# Editing a minibinder against a PTS EIIA domain

The target is a PTS EIIA type-1 domain-containing protein from an unclassified member of the Bacillota, and the sequence used may cover just one domain of it. The binder is a helical miniprotein of 86 residues.

Target sequence: MHDDTSKTQILTSPVTGRAAGLGETPDTYFASGLMGSGAVLFPQEGRLLAPCDAVVNFVFPKKYALGLRTREGLEVVLQVGIGSNQMDSRCFQPLVDCGCQVRQGQELLRFDLEAMQQAGILTATPLVVNRSPQQVHPLALGNLEAGSALLEVTL

Starting binder sequence: MKKEEVKEKLKKLIEKGKEKFKNIENVDSEKVAEKAVKKLEGVDGEKISKKFEEAMGEYIFALFFFSGKNLEEKILKLFDIFKKEN

Folding the sequences together gives this model.
Amino acid sequence: MHDDTSKTQILTSPVTGRAAGLGETPDTYFASGLMGSGAVLFPQEGRLLAPCDAVVNFVFPKKYALGLRTREGLEVVLQVGIGSNQMDSRCFQPLVDCGCQVRQGQELLRFDLEAMQQAGILTATPLVVNRSPQQVHPLALGNLEAGSALLEVTL
Amino acid sequence: MKKEEVKEKLKKLIEKGKEKFKNIENVDSEKVAEKAVKKLEGVDGEKISKKFEEAMGEYIFALFFFSGKNLEEKILKLFDIFKKEN
């Protein structure tokens, strides 16, 4: 995966589903880039995989979001859904905790996709990083399997 | 909600973030909160209160996680969006 001389990182899709540009996020704060640059995923399955090797820096109190930090200092936030702070936290079952090291493709979180849909919670899942839009290049959009190459990030 | 109440809540949230996230830049929470509230001149106080509570509940951890040297800038941009959406 890593070239010791490389200045880029490849992030893989954390879900099986449709990938789109971040501006398609049904939420002004993500879509505007305020929360970082990246992509939005529309999951078809309730599993969230690590997009890269990283340490888990935080898990949100209600478990729907978490932050990762790579060895290279890239920071990644994954948030399952928009308005998810309204869901019962049992909808989201993390498999990792703050301080864990994770590998690309490792399952981070299970979530009840059907329960979210029944509650009227949008399941759009932004993946954002602490880099400018010019440093973040989509490698693929549209229907992806979890683990497929998604973004190339210039460090 | 009065502007002073928004300012005080924001100041407290910044301080809580600084306690929880060790990577947060050393910002003057009073000065940042004052600048942020200044962006809300002319906006309905009831609408500010609702939007503020929703945004803080949904987005604050991401803002603090990415905060490094950009926390003040991101908070001020958040308030720019508050104003434009009201």

The site on the target includes a helical stretch carrying T28, Y29 and F30, with the loop residues D27, L34 and M35 nearby. It extends over strand residues such as N57, F58, E75, V77, V128 and V129, and takes in F60, Y64, N85 and N130.

Every structure and outcome here comes from computational prediction, and nothing has been measured in an experiment. Each round edits the running best, initially the starting binder, and is compared with it.

## Round 1: L78E and F82V

Q: How do L78E and F82V together affect the predicted thermodynamic favourability of binding?

A: It goes down sharply, and neither edit is kept. In the starting binder, L78 on helix 5 rests against the target's Y29 and L34, while F82 only grazes Y29. With both edits, the binder cannot be placed reliably on the target. A charged glutamate is a plausible misfit on that hydrophobic patch, but the smaller valine could also matter, and this round cannot separate the two.

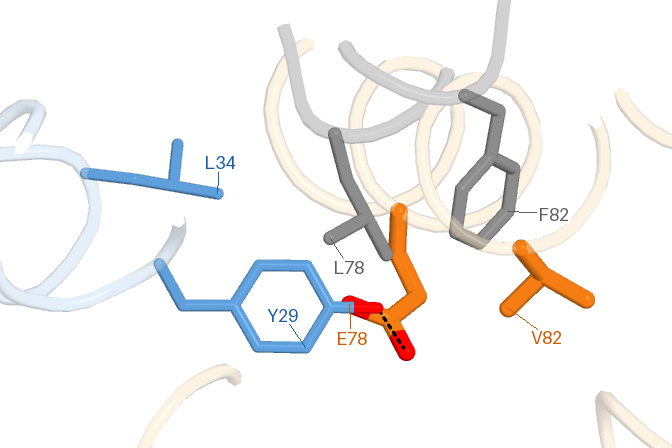
L78E and F82V are shown with target residues Y29 and L34, with old side chains in gray, new ones in orange and target residues in blue. Here and below, any dashes link polar atoms that lie close in one sampled model; the description keeps to bonds found in a majority of the models.

## Round 2: Y59F

Q: Does Y59F compromise predicted recognition of the target?

A: No, recognition is about the same, and the running best stays as it is. The binder's Y59, on helix 4, hydrogen-bonds to the target's D27 and lies against D27, Y29, F30 and M35. Phenylalanine lacks the hydroxyl and loses D27 but keeps the other neighbours. Nearby, binder E58 gains contact with target F60, and binder F61 leaves target P61. The hydroxyl's hydrogen bond appears to add little overall.

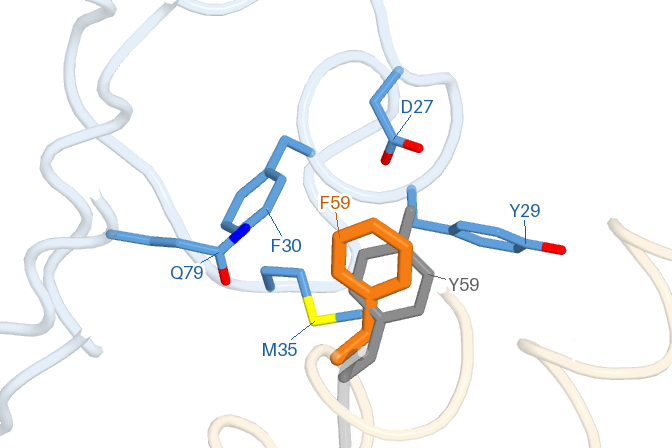
Y59F is shown with target residues D27, Y29, F30, M35 and Q79.

## Round 3: Y59K

Q: Does Y59K reduce the binder's predicted affinity for the target?

A: No, it raises it, and this design becomes the running best. Lysine forms a salt bridge with the target's D27 while still packing against Y29, F30 and M35. Since removing the hydroxyl made little difference, the gain probably comes from pairing opposite charges while retaining nonpolar contact.

Other contacts shift too. Binder E54 gains a backbone hydrogen bond to target N85, and binder E58 settles against F60 and Y64 while losing its bond to the backbone of G83. The binder's F21 and F61 lose touch with target F58 and P61, respectively.

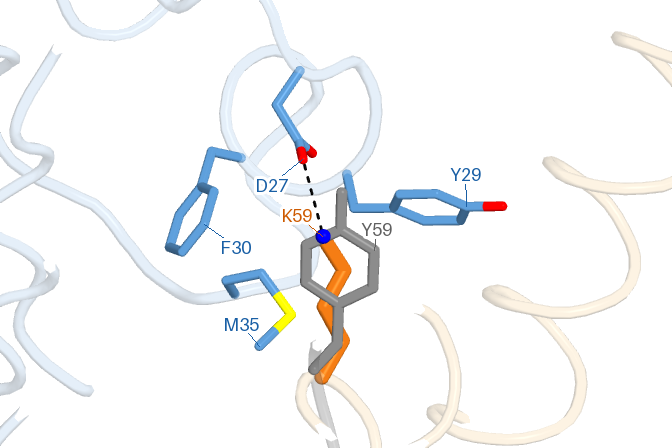
Y59K is shown with target residues D27, Y29, F30 and M35.

## Round 4: I81Y

Q: What does I81Y do to the computed favourability of binding?

A: It lowers it greatly, so I81 stays. This isoleucine on binder helix 5 sits against the target's T28 and Y29. With tyrosine in its place, no dependable arrangement of the complex emerges. The long, rigid ring may be too bulky for a spot that suits a compact branched side chain.

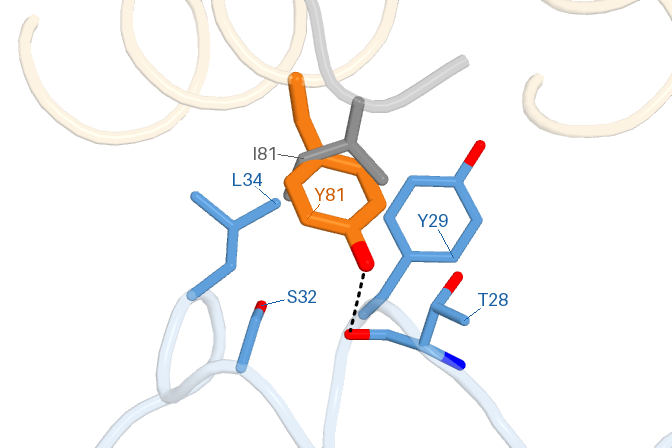
I81Y is shown with target residues T28, Y29, S32 and L34.

## Round 5: L63K

Q: Is modelled recognition of the target compromised by L63K?

A: Yes, severely, and the edit is dropped. The binder's L63, on helix 4, packs against the target's M35, and the lysine variant has no trustworthy docked position. Lysine at 59 has D27 to pair with, whereas here it replaces a purely hydrophobic contact. Burying a charge without a partner is a likely cost.

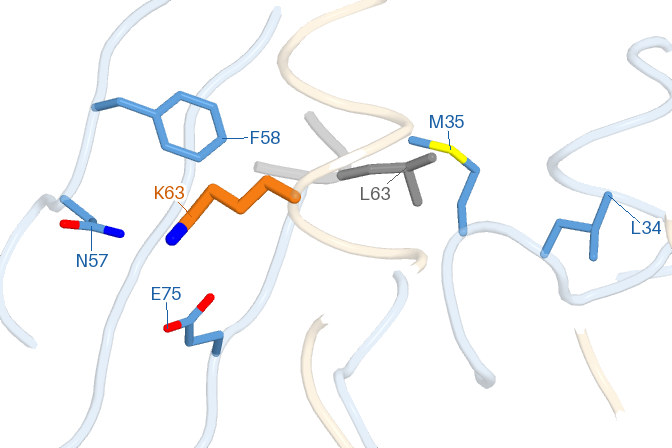
L63K is shown with target residues L34, M35, N57, F58 and E75.

## Round 6: K12E and E58D

Q: Do K12E and E58D reduce the binder's expected affinity?

A: No, they raise it, and both are carried forward. Binder position 12, on helix 1, has no lasting contact with the target as either residue. On helix 4, E58 packs against the target's F60 and Y64 and hydrogen-bonds to Y64. The shorter aspartate keeps that bond and the F60 contact but no longer packs on Y64. The contacts offer no clear reason for the gain, and neither edit can be credited alone.

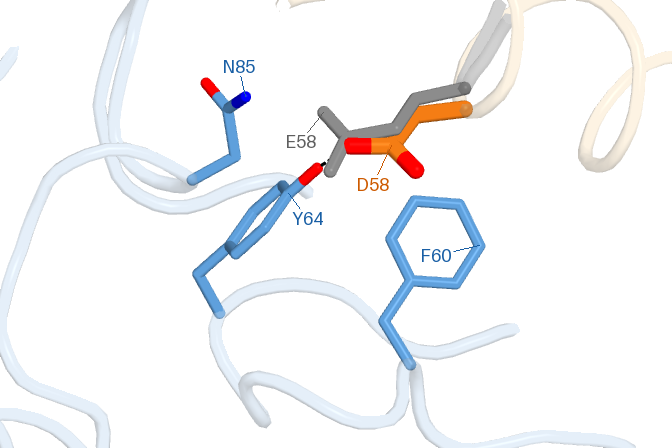
E58D is shown with target residues F60, Y64 and N85.

## Round 7: F65V

Q: How is the predicted favourability of binding affected by F65V?

A: It goes down, and F65 is retained. From binder helix 4, the phenylalanine spreads across the target's strand residues N57, F58, G67, L68, E75 and V77. Valine reaches only F58, E75 and V77. It is still hydrophobic, but seems too small to cover this surface.

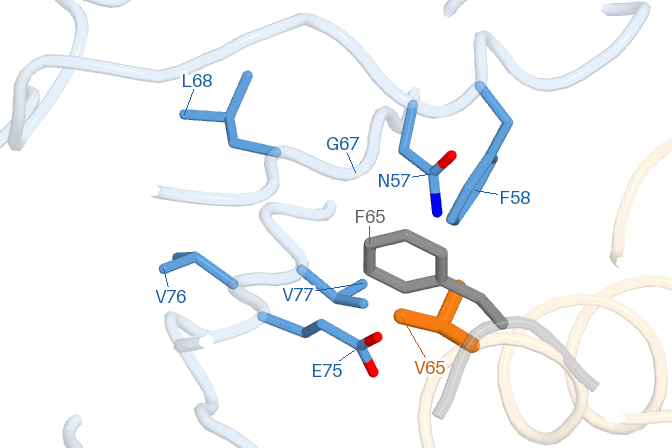
F65V is shown with target residues N57, F58, G67, L68, E75, V76 and V77.

## Round 8: E54K and D58E

Q: Do E54K and D58E compromise predicted recognition of the target?

A: Yes, by a wide margin, and both are discarded. The binder's E54, on helix 3, has a backbone hydrogen bond to the target's N85, whereas K54 makes no stable contact. Returning binder position 58 to glutamate loses the hydrogen bond to Y64 and leaves only glancing contact with F60, Y64 and N85.

Farther away, binder F65 loses target L68, and binder I81 and E85 stop packing on T28. This suggests that the whole binder sits differently, though the effect cannot be assigned to either the charge reversal or the longer acid alone.

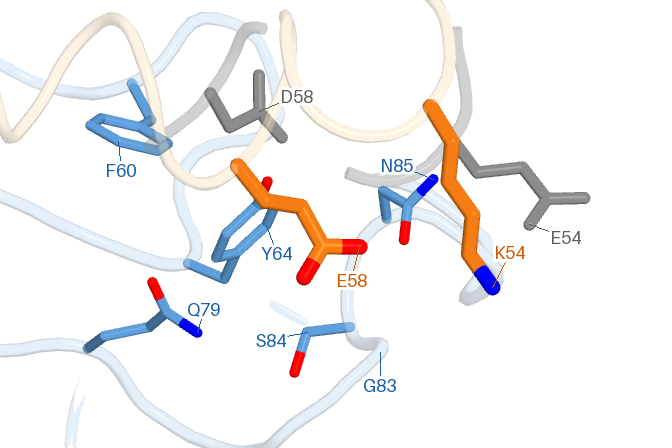
D58E and E54K are shown with target residues F60, Y64, Q79, G83, S84 and N85.

## Round 9: F66M

Q: Does F66M lower the binder's computed affinity for the target?

A: No, it raises it, and M66 joins the running best. At this position on binder helix 4, phenylalanine and methionine touch the same target residues: E75, V77, V128, V129 and N130. The contacts therefore do not explain the improvement. One possibility is that a flexible hydrophobic chain fits among these residues more comfortably than a rigid ring.

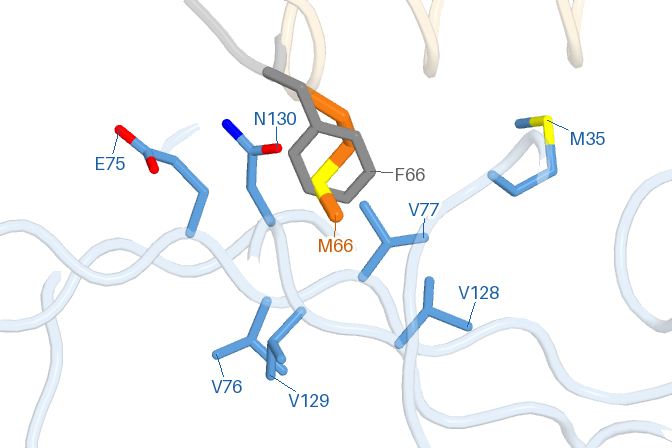
F66M is shown with target residues M35, E75, V76, V77, V128, V129 and N130.

## Round 10: N86F

Q: How does N86F affect the modelled thermodynamic favourability of binding?

A: It is essentially unaffected, so the edit is not adopted. Position 86 is the binder's terminal loop residue, and neither side chain engages the target consistently. The neighbouring E85 moves its hydrogen bond and packing from target T28 to Y29, and binder M56 also meets Y29, with no clear net benefit.

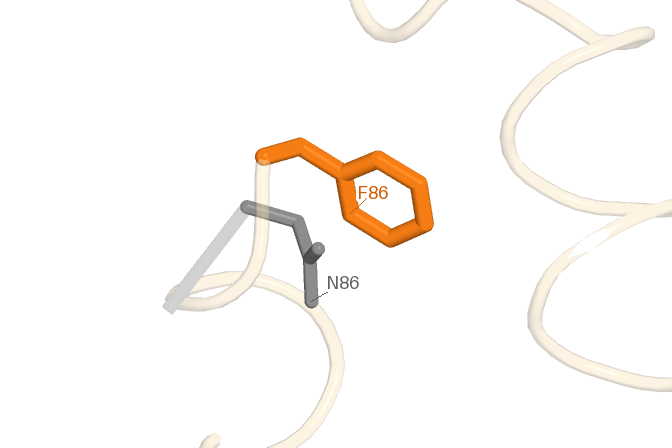
N86F is shown with no target residue close enough to be drawn.

## Round 11: F65M

Q: Does F65M compromise computed recognition of the target?

A: Yes, recognition suffers, and phenylalanine stays. Of the target strand residues that binder F65 covers, methionine retains only F58, and the binder's F61 loses its own contact with F58. The swap that helps at position 66 thus hurts next door. Taken with F65V, this suggests that position 65 depends on a broad, flat ring as well as hydrophobicity.

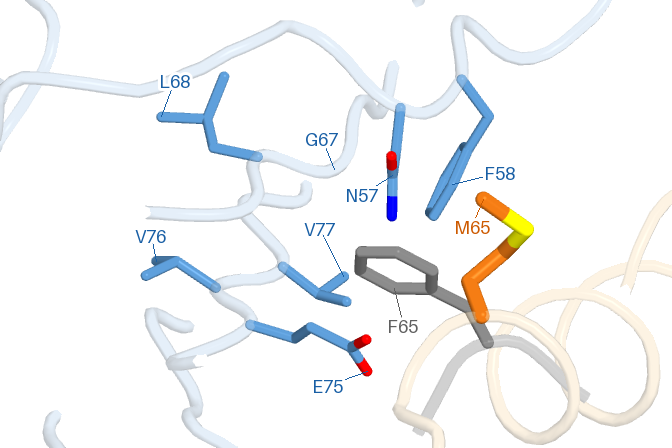
F65M is shown with target residues N57, F58, G67, L68, E75, V76 and V77.

## Round 12: F64I

Q: Does F64I reduce the binder's predicted affinity?

A: No, it increases it, giving a new running best. Neither residue at this position on binder helix 4 makes steady contact with the target, yet the interface changes. Binder M56 gains contact with target Y29, A62 meets F60, and K74 hydrogen-bonds to the backbone of L34. Meanwhile, binder D58 loses its bond to Y64, and F61 leaves F60. The effect is presumably indirect, perhaps through the way the binder's helices pack together.

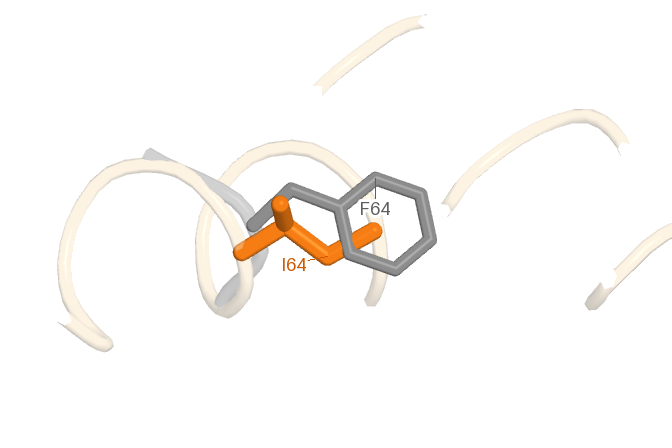
F64I is shown with no target residue close enough to be drawn.

## Round 13: F82N

Q: What happens to the expected favourability of binding with F82N?

A: It goes down, and the edit is set aside. F82, on binder helix 5, only brushes the target's Y29, while asparagine hydrogen-bonds to it. Binder D58 also regains its bond to Y64, but M56 loses contact with Y29. The added hydrogen bonds do not yield a better design, possibly because the phenylalanine supports hydrophobic packing within the binder next to Y29.

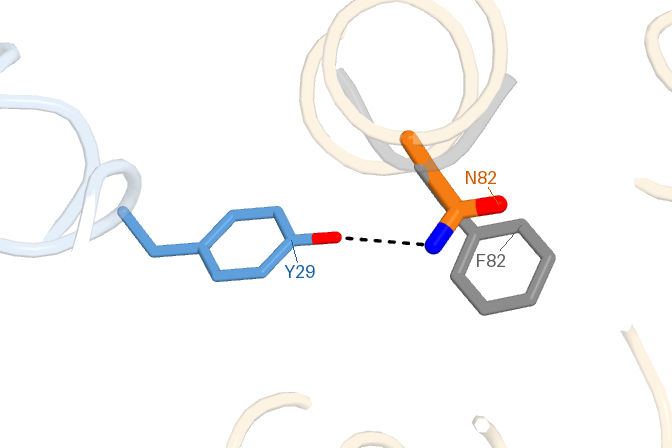
F82N is shown with target residue Y29.

## Round 14: F61Y

Q: Does F61Y impair predicted recognition of the target?

A: No, recognition hardly changes, and the running best keeps F61. Either ring at this position on binder helix 4 lies against the target's F58. The added hydroxyl finds no hydrogen-bonding partner on the target and appears simply to be tolerated.

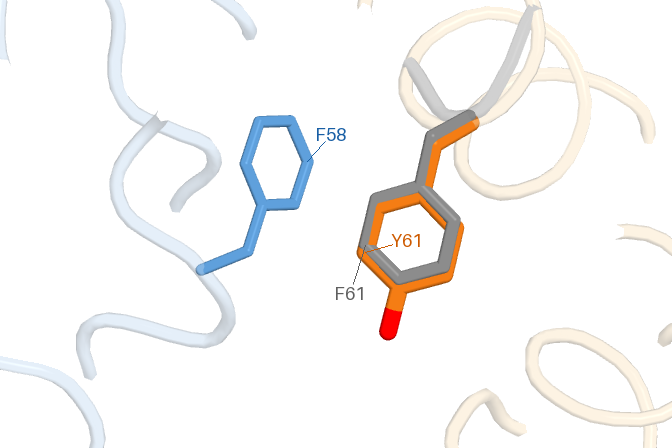
F61Y is shown with target residue F58.

## Round 15: K77M

Q: Does K77M reduce the binder's modelled affinity for the target?

A: Yes, it reduces it greatly, and K77 stays. Both side chains reach from binder helix 5 to the target's L34. The only contact lost is elsewhere, a backbone hydrogen bond between binder M66 and target N130, which hardly accounts for so large a drop. Lysine's charge may matter in a way these contacts do not reveal.

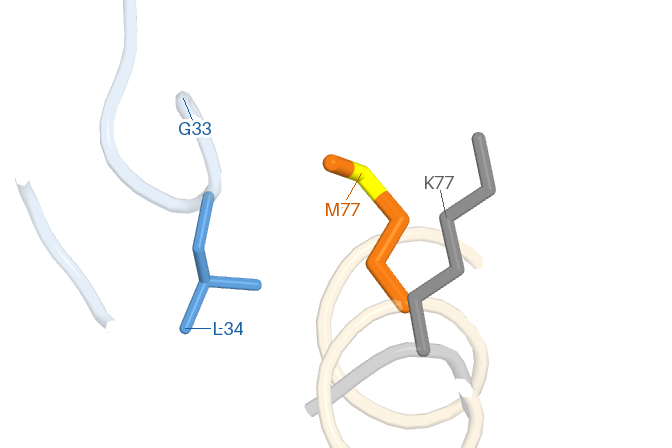
K77M is shown with target residues G33 and L34.

## The resulting design

The overall best is the design from round 12, which carries K12E, E58D, Y59K, F64I and F66M. It is predicted to bind far better than the starting binder, and its interface is modelled with confidence.

Final binder sequence: MKKEEVKEKLKELIEKGKEKFKNIENVDSEKVAEKAVKKLEGVDGEKISKKFEEAMGDKIFALIFMSGKNLEEKILKLFDIFKKEN

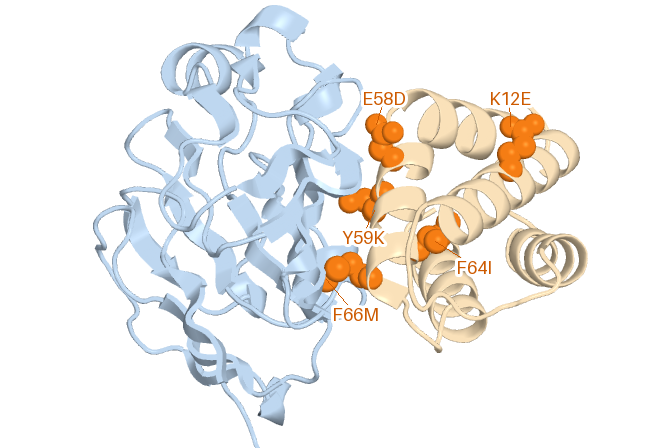
The whole final complex is shown with the target in pale blue, the binder in pale orange and the side chains that differ from the start as orange spheres.

## What this target wants from a binder

The predictions favour an interface carried by binder helices 4 and 5. On helix 4, they favour lysine at 59 to pair with the target's D27, leucine at 63 against L34 and M35, phenylalanine at 65 across the strands, and methionine at 66 beside V77, V128 and V129. Either phenylalanine or tyrosine serves at 61, and isoleucine is preferred to phenylalanine at 64 despite having no steady target contact.

On helix 5, they favour keeping K77, L78, I81 and F82 around the target's T28, Y29 and L34. The evidence for L78 comes only from a paired edit, as does the support for E12, E54 and D58.

The predictions argue against lysine at 63, valine or methionine at 65, methionine at 77, tyrosine at 81 and asparagine at 82, and against the pairs L78E with F82V and E54K with D58E. More broadly, they favour well-fitted hydrophobic side chains and a charge placed beside its partner, while an extra hydrogen bond or a greasier residue is no guarantee of improvement.